# A nanobody against centromere protein X, mutant by mutant

The target was centromere protein X from Mesangiospermae: MLSTLSCQVGTGTSKKSRPTTANPSALRVSCELLRLFVTEAIERAAIIAEAEGINKIEPTHLERILPQLLLDF

The starting binder was this nanobody (VHH): QVQLVESGGGLVQAGGSLRLSCAASGSTSPISTMGWYRQAPGKQRELVAAITSRRITEYGDFVKGRFTISRGNAKNTVYLQMNSLSVEDTAVYYCAAFEDRYYYYYTAYWGQGTQVTVSS

Backbone model:
Amino acid sequence: MLSTLSCQVGTGTSKKSRPTTANPSALRVSCELLRLFVTEAIERAAIIAEAEGINKIEPTHLERILPQLLLDF
Amino acid sequence: QVQLVESGGGLVQAGGSLRLSCAASGSTSPISTMGWYRQAPGKQRELVAAITSRRITEYGDFVKGRFTISRGNAKNTVYLQMNSLSVEDTAVYYCAAFEDRYYYYYTAYWGQGTQVTVSS
């Protein structure tokens, strides 16, 4: 289960055994940054989609907002 | 259902200012983006300004720094300060509020619109 690798391992509590798992704090920060990025991408794309009169985000909407989004992160 | 209440529109002299307000109520899910769109007779509806849940703002190209969108602390209220108005800004201004959905869909809720008329 991929979901169990990032958080469930609790690597900070398991000391001096066979190889430790990935650092859970680094994984959590990385996941949070990705979540913020995707959330903002969807919200910015929705602004453009609504101006076109549809309630669905299409790849062209993301293409239009991605350059500035990448600069903002 | 989300209800949007707009206020602040009206008649203003060119070069003047107006402040639009919009409050959302009745939401059972967090509102994500709020914003303003406008439509003049014979034109397509266009983005004026929007502000995301993280308070990042987007403006239509025609705004050119004249308008400022802001969002209340509870995030259910949005304001549009409009300065240096010209006759080209005459339109019906609609408040919008978005709820995120699954599957690349979102739900948009709309106010009734408020008329802004700029006289020369």

The site lay along a helical stretch of the target, from Leu36 to Ala51, and continued into a loop running from Ile54 to Ile57. The helix presented the acidic Glu40, Glu43 and Glu50, the basic Arg44, and nonpolar surface around Ala46 and Ile47.

In the starting design, the nanobody's CDR1 and CDR2 loops gathered around target Glu40 and Glu43. Its framework met target Ile47 and Glu50, while CDR3 lay across the helix and reached the adjoining loop. Residues are numbered sequentially along each chain, without an antibody numbering scheme.

All structures and effects on binding described here were predicted by computation, and none should be taken as an experimental result.

## CDR1 and CDR3 along the helix and loop

The Ser32Lys mutation in CDR1 was expected to enhance affinity over the starting design. Both serine and lysine rested against target Glu43, and the positive charge plausibly suited that acidic neighbour, although no salt bridge appeared. Binder Thr33 gained a backbone hydrogen bond to the same glutamate, and binder Asp100 no longer held its own negative charge close to it. Binder Glu58 lost contact with target Ile47. Lys32 was carried forward.

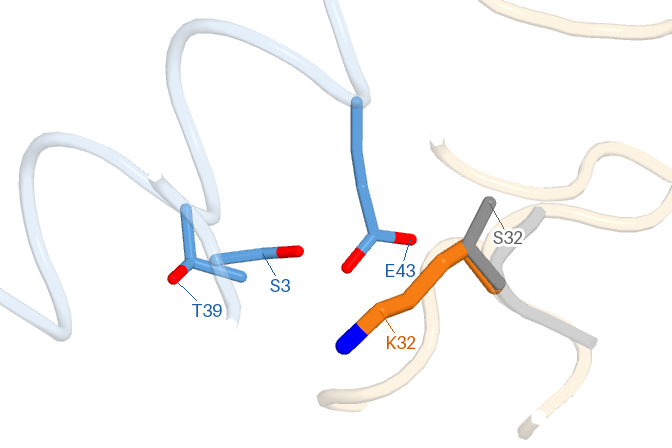
Ser32Lys beside target Ser3, Thr39 and Glu43, with the old side chain in gray, the new one in orange and target residues in blue. Here and below, any dashes link polar atoms that lie close in one sampled model; the description keeps to bonds found in a majority of the models.

Tyr105Gly, in CDR3, was expected to enhance affinity further. The tyrosine had leaned on target Lys56, whereas glycine only grazed target Met1. Binder Glu58 and Phe98 both gained contact with target Ile47, while binder Tyr104 and Tyr106 lost hydrogen bonds to the target's backbone. A more flexible CDR3 may have settled better on the helix, but these mixed changes gave no clear explanation. Gly105 joined Lys32 in the best design so far.

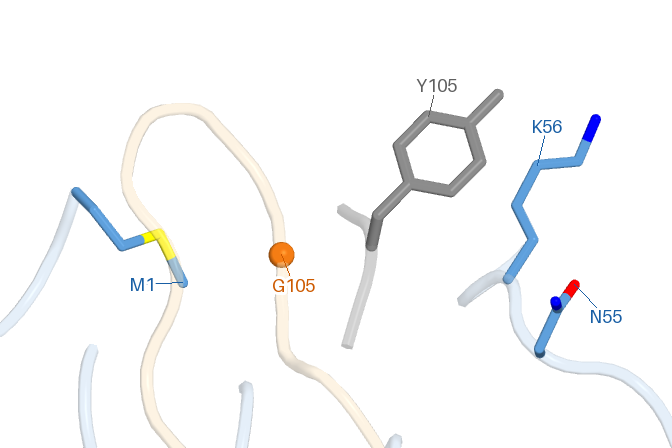
Tyr105Gly with target Met1, Asn55 and Lys56.

Next door, Tyr106Phe was expected to reduce affinity. Removing the hydroxyl cost a hydrogen bond to target Glu50, though the ring still lay against target Ala46, Glu50 and Ile57. Phenylalanine also reached target Ala49 and Asn55, and backbone hydrogen bonds formed between CDR3 and the target loop. Those gains apparently did not offset the lost bond and the withdrawal of binder Phe98 from target Ile47. Tyr106 was retained.

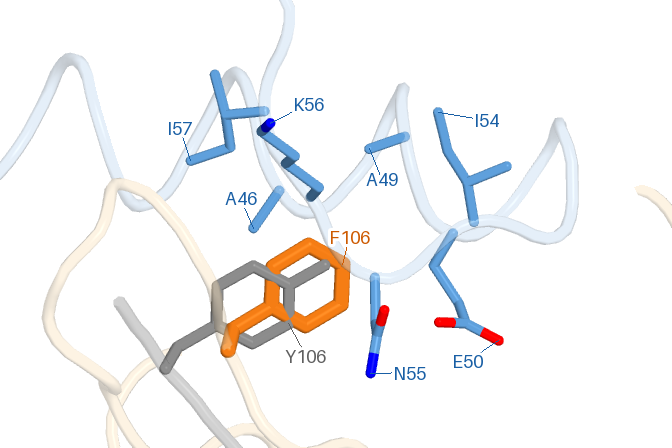
Tyr106Phe among target Ala46, Ala49, Glu50 and the loop from Ile54 to Ile57.

## CDR1 and CDR2 around target Glu40, Glu43 and Arg44

For Ser53Thr in CDR2, the expectation was reduced affinity. Serine hydrogen-bonded to target Glu43 through both its backbone and its side chain, and threonine did the same. The contacts therefore did not explain the result, although the added methyl group may have been awkward to accommodate. Serine stayed.

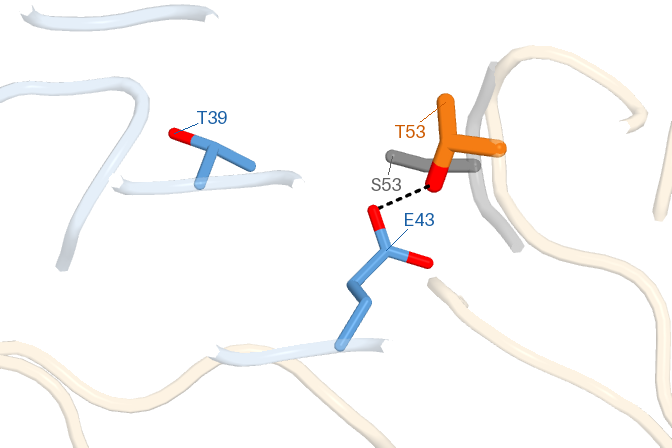
Ser53Thr near target Thr39 and Glu43.

The CDR1 mutant Thr33Ile was expected to have lower affinity than the best design so far. Threonine had made backbone and side-chain hydrogen bonds to target Glu43 while touching target Ile47. Isoleucine contacted both residues but made neither bond, and binder Glu58 lost its contact with target Ile47. The likely cost was a bulkier, nonpolar group against a carboxylate deprived of a partner. The mutation was set aside.

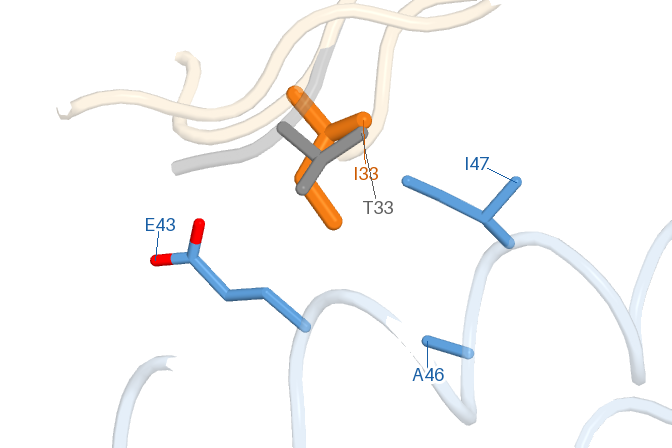
Thr33Ile with target Glu43, Ala46 and Ile47.

Back in CDR2, Ile56Ser was expected to enhance affinity. Isoleucine had rested against target Glu40, whereas serine formed a hydrogen bond to target Arg44. A small hydroxyl-bearing side chain probably suited this charged part of the helix better than a branched hydrocarbon, even though binder Phe98 lost contact with target Ile47. Ser56 was carried forward with Lys32 and Gly105.

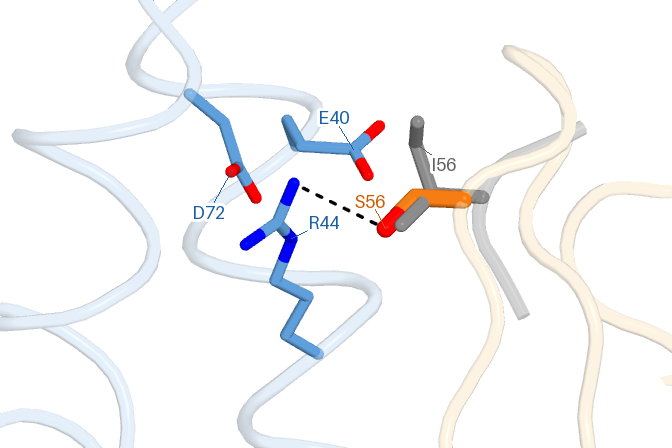
Ile56Ser with target Glu40, Arg44 and Asp72.

## The nonpolar face of the helix and target Glu50

Tyr106Phe was tried again, now alongside Ser56, and was expected to leave affinity about the same. The tyrosine's hydrogen bonds to target Glu50 and the backbone of target Ile54 disappeared. In exchange, phenylalanine touched target Ala49 and paired its backbone with target Asn55, while binder Tyr104 paired with target Ile57. The trade seemed roughly even this time, a reminder that a mutation's effect can depend on the surrounding design. It was not adopted.

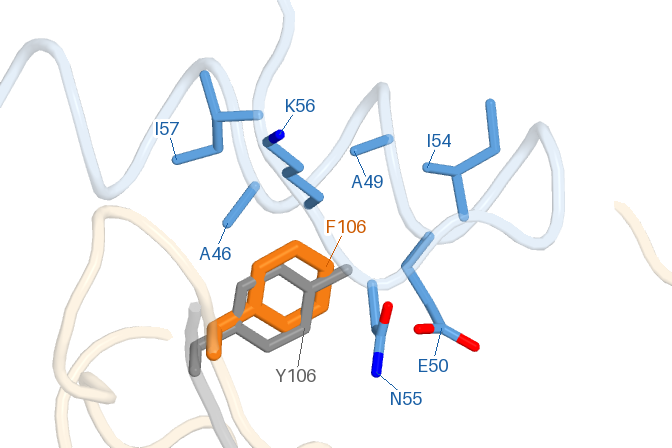
Tyr106Phe with target Ala49, Glu50, Ile54, Asn55 and Ile57.

With Asp100Phe in CDR3, little change in affinity was expected. Aspartate had touched target Met1 and hydrogen-bonded to its backbone. Phenylalanine lay instead on the helix, against target Ile42, Glu43 and Ala46. Elsewhere, binder Arg54 reached target Leu36 and binder Ser56 gained a hydrogen bond to target Glu40. The new contacts may simply have balanced those given up at the target's N-terminus, and the best design so far kept Asp100.

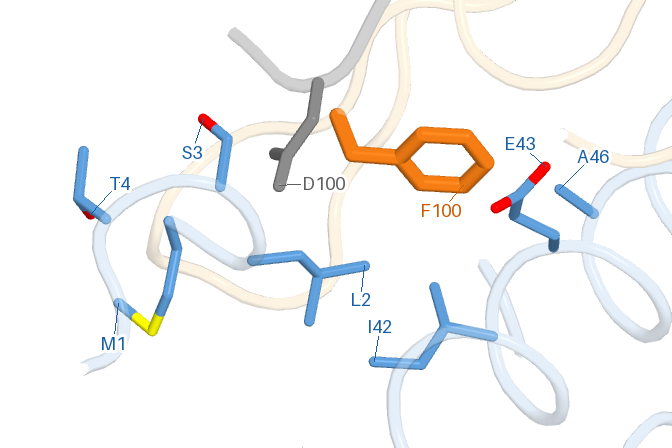
Asp100Phe with target Met1 to Thr4, Ile42, Glu43 and Ala46.

Ala50Phe, in the binder's CDR2, was expected to reduce affinity sharply. Alanine's methyl group had sat directly against target Ile47. The mutant could not be placed reliably on the target, so there were no new contacts to interpret. The simplest inference was that a phenyl ring did not fit where the two proteins approached so closely. Alanine was retained.

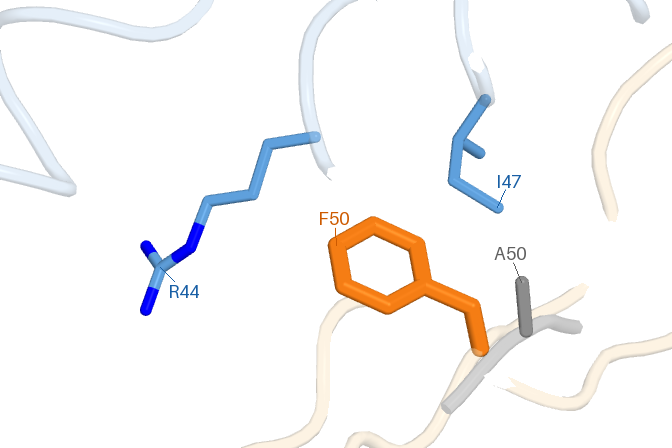
Ala50Phe beside target Arg44 and Ile47.

The CDR3 mutation Ala108Ser was expected to make no appreciable difference to affinity. Serine turned a packing contact with target Glu50 into a hydrogen bond, and binder Phe98 regained target Ile47, but binder Tyr106 lost its bond to the backbone of target Ile54. The glutamate already had polar partners, so another may have added little. Ala108 stayed.

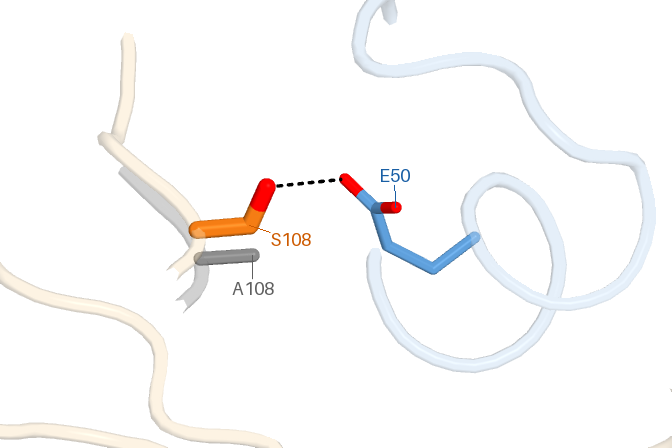
Ala108Ser next to target Glu50.

## The CDR loops from the target's N-terminus to its Ile57

One mutant combined Arg54His, Ser56Arg, Gly105Ile and Tyr106Met, and together they were expected to reduce affinity. In CDR2, His54 contacted target Leu36 and Thr39 and hydrogen-bonded to target Glu40, where arginine had made only glancing contact. Binder Arg56 reached target Glu40 and Asp72, but replaced serine's hydrogen bond to target Arg44 with a nearby like charge.

In CDR3, Ile105 found no lasting partner. Binder Met106 touched target Ile42 and Ala46 but gave up the tyrosine's hold on target Glu50 and the loop, and the salt bridge from binder Arg45 to target Glu50 also went. Charge repulsion and loss of the ring were both plausible causes, though neither could be singled out. None of these mutations was kept.

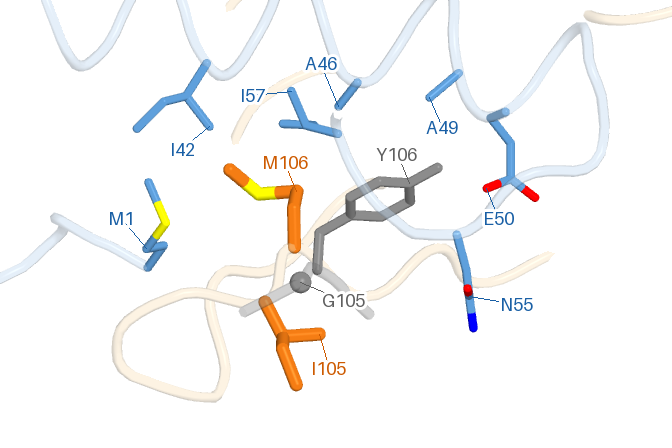
Tyr106Met and Gly105Ile with target Met1, Ile42, Ala46, Glu50, Asn55 and Ile57.

Affinity was expected to hold roughly steady with Tyr103Asn. Both side chains at this CDR3 position merely brushed target Met1, and no other contacts changed. The position appeared to contribute little to the interface, and the tyrosine remained.

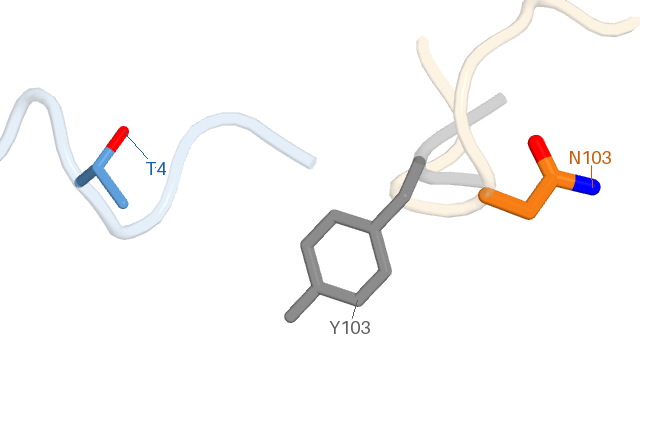
Tyr103Asn near target Thr4.

Another mutant combined Thr33Val, Asp100Phe, Tyr102Ser and Tyr106Phe, and together they were expected to enhance affinity. Binder Val33 lay against target Glu43 and Ile47 without threonine's hydrogen bonds. Binder Phe100 left target Met1 for target Ile42, Glu43 and Ala46, and binder Ser102 lost the tyrosine's faint touch on that methionine. Binder Phe106 gave up the hydroxyl's bonds but covered target Ala46, Ala49, Glu50 and Asn55 through Ile57, pairing its backbone with Asn55.

Elsewhere, binder Arg54, Ser56 and Phe98 gained contacts with target Leu36, Glu40 and Ile47, respectively, while binder Arg45 lost its hydrogen bond to the backbone of target Glu50. Neither phenylalanine had helped alone, and the other two mutations were never tried singly, so the credit belonged to the set. Perhaps it formed a more continuous nonpolar surface, with valine fitting where the larger isoleucine had not. All four mutations were carried forward.

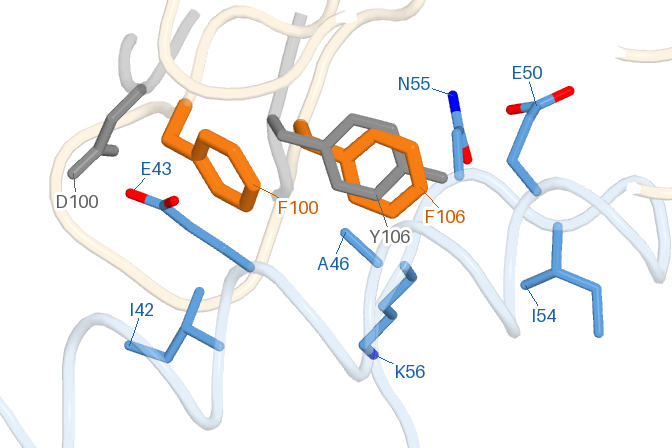
Tyr106Phe and Asp100Phe with target Ile42, Glu43, Ala46, Glu50 and Ile54 to Lys56.

On this new background, Ser102Leu was expected to leave affinity essentially unchanged. Serine had no persistent contact with the target, and leucine only skimmed target Met1 and Ser3. The added hydrophobic bulk presumably found little to bury itself against. Ser102 was kept.

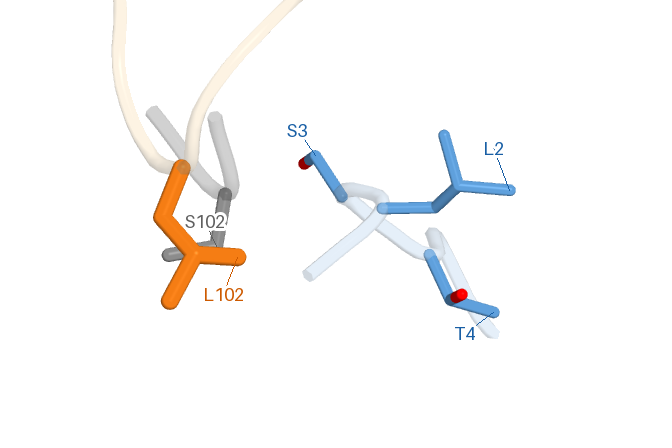
Ser102Leu near target Leu2, Ser3 and Thr4.

Phe106Leu was expected to reduce affinity relative to the best design so far. The phenylalanine had spanned the end of the helix and the adjoining loop, whereas leucine touched only target Ala46 and lost the backbone hydrogen bond to target Asn55. Hydrophobicity alone seemed insufficient here, and the reach and flat face of a ring probably mattered. Phe106 stayed.

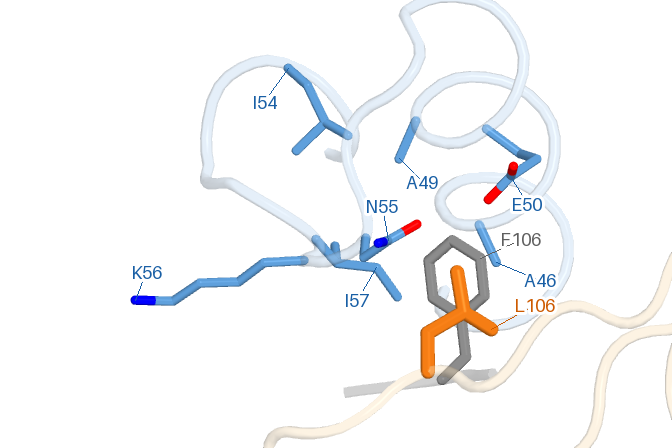
Phe106Leu among target Ala46, Ala49, Glu50 and the loop from Ile54 to Ile57.

Made together, Lys32Tyr, Thr52Asn, Arg54Ile and Phe106Thr were expected to reduce affinity greatly. No dependable arrangement of the complex emerged. The original side chains had engaged the whole length of the site: binder Lys32 at target Glu43, binder Thr52 at target Glu40 and Glu43, binder Arg54 at target Leu36, and binder Phe106 between helix and loop. Harm from losing the ring would agree with the earlier mutants, but the drop could not be assigned to one mutation. The set was discarded.

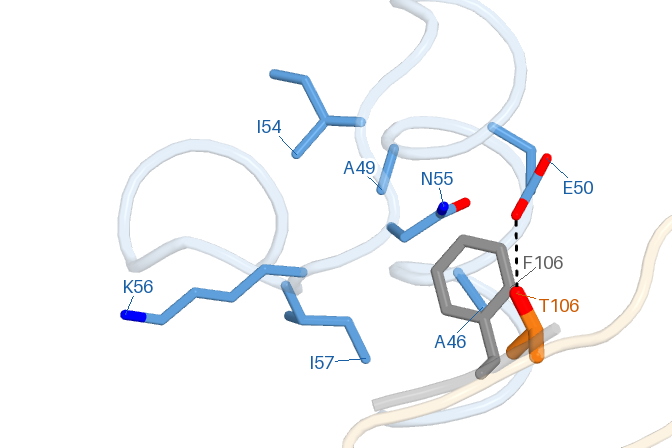
Phe106Thr with target Ala46, Ala49, Glu50, Asn55 and Ile57.

## The whole interface

The best design overall carried Ser32Lys, Thr33Val, Ile56Ser, Asp100Phe, Tyr102Ser, Tyr105Gly and Tyr106Phe. Together these were expected to enhance affinity greatly over the starting design, although the interface was predicted with only moderate confidence.

Its sequence was: QVQLVESGGGLVQAGGSLRLSCAASGSTSPIKVMGWYRQAPGKQRELVAAITSRRSTEYGDFVKGRFTISRGNAKNTVYLQMNSLSVEDTAVYYCAAFEFRSYYGFTAYWGQGTQVTVSS

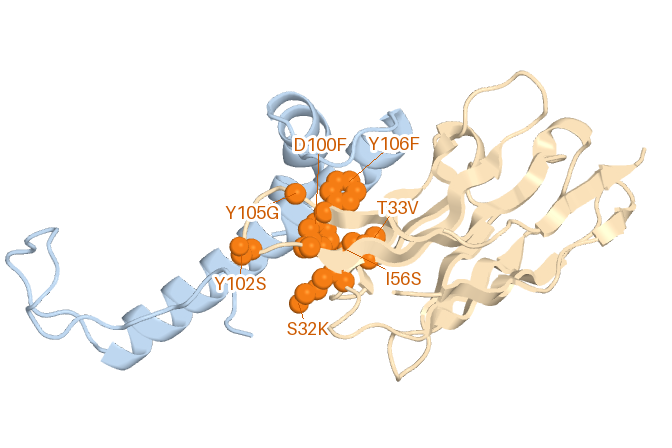
The whole complex, with the target in pale blue, the binder in pale orange and the side chains that differ from the start as orange spheres.

At the charged end of the target helix, the predictions favored small polar side chains in CDR2: binder Ser53 for target Glu43, and binder Ser56 for target Glu40 and Arg44. Binder Thr52 also bonded to target Glu40, though it was never varied alone. In CDR1, lysine was preferred to serine at position 32, and position 33 suited a compact residue, threonine or, in combination with the CDR3 mutations, valine.

Farther along, the predictions favored close nonpolar packing, with a small residue at binder position 50 against target Ile47 and an aromatic ring at binder position 106 bridging helix and loop. Glycine was preferred to tyrosine at binder position 105, while phenylalanines at 100 and 106 were favored only as part of a set. Binder Tyr37, Arg45, Leu47, Phe98 and Trp110 completed the surface around target Ile47 and Glu50, but were not mutated. The single changes at binder positions 102, 103 and 108 mattered little.

The predictions argued against extra bulk at binder positions 33, 53 and especially 50, against large hydrophobic or possibly positive side chains at 56, and against giving up the aromatic ring at 106.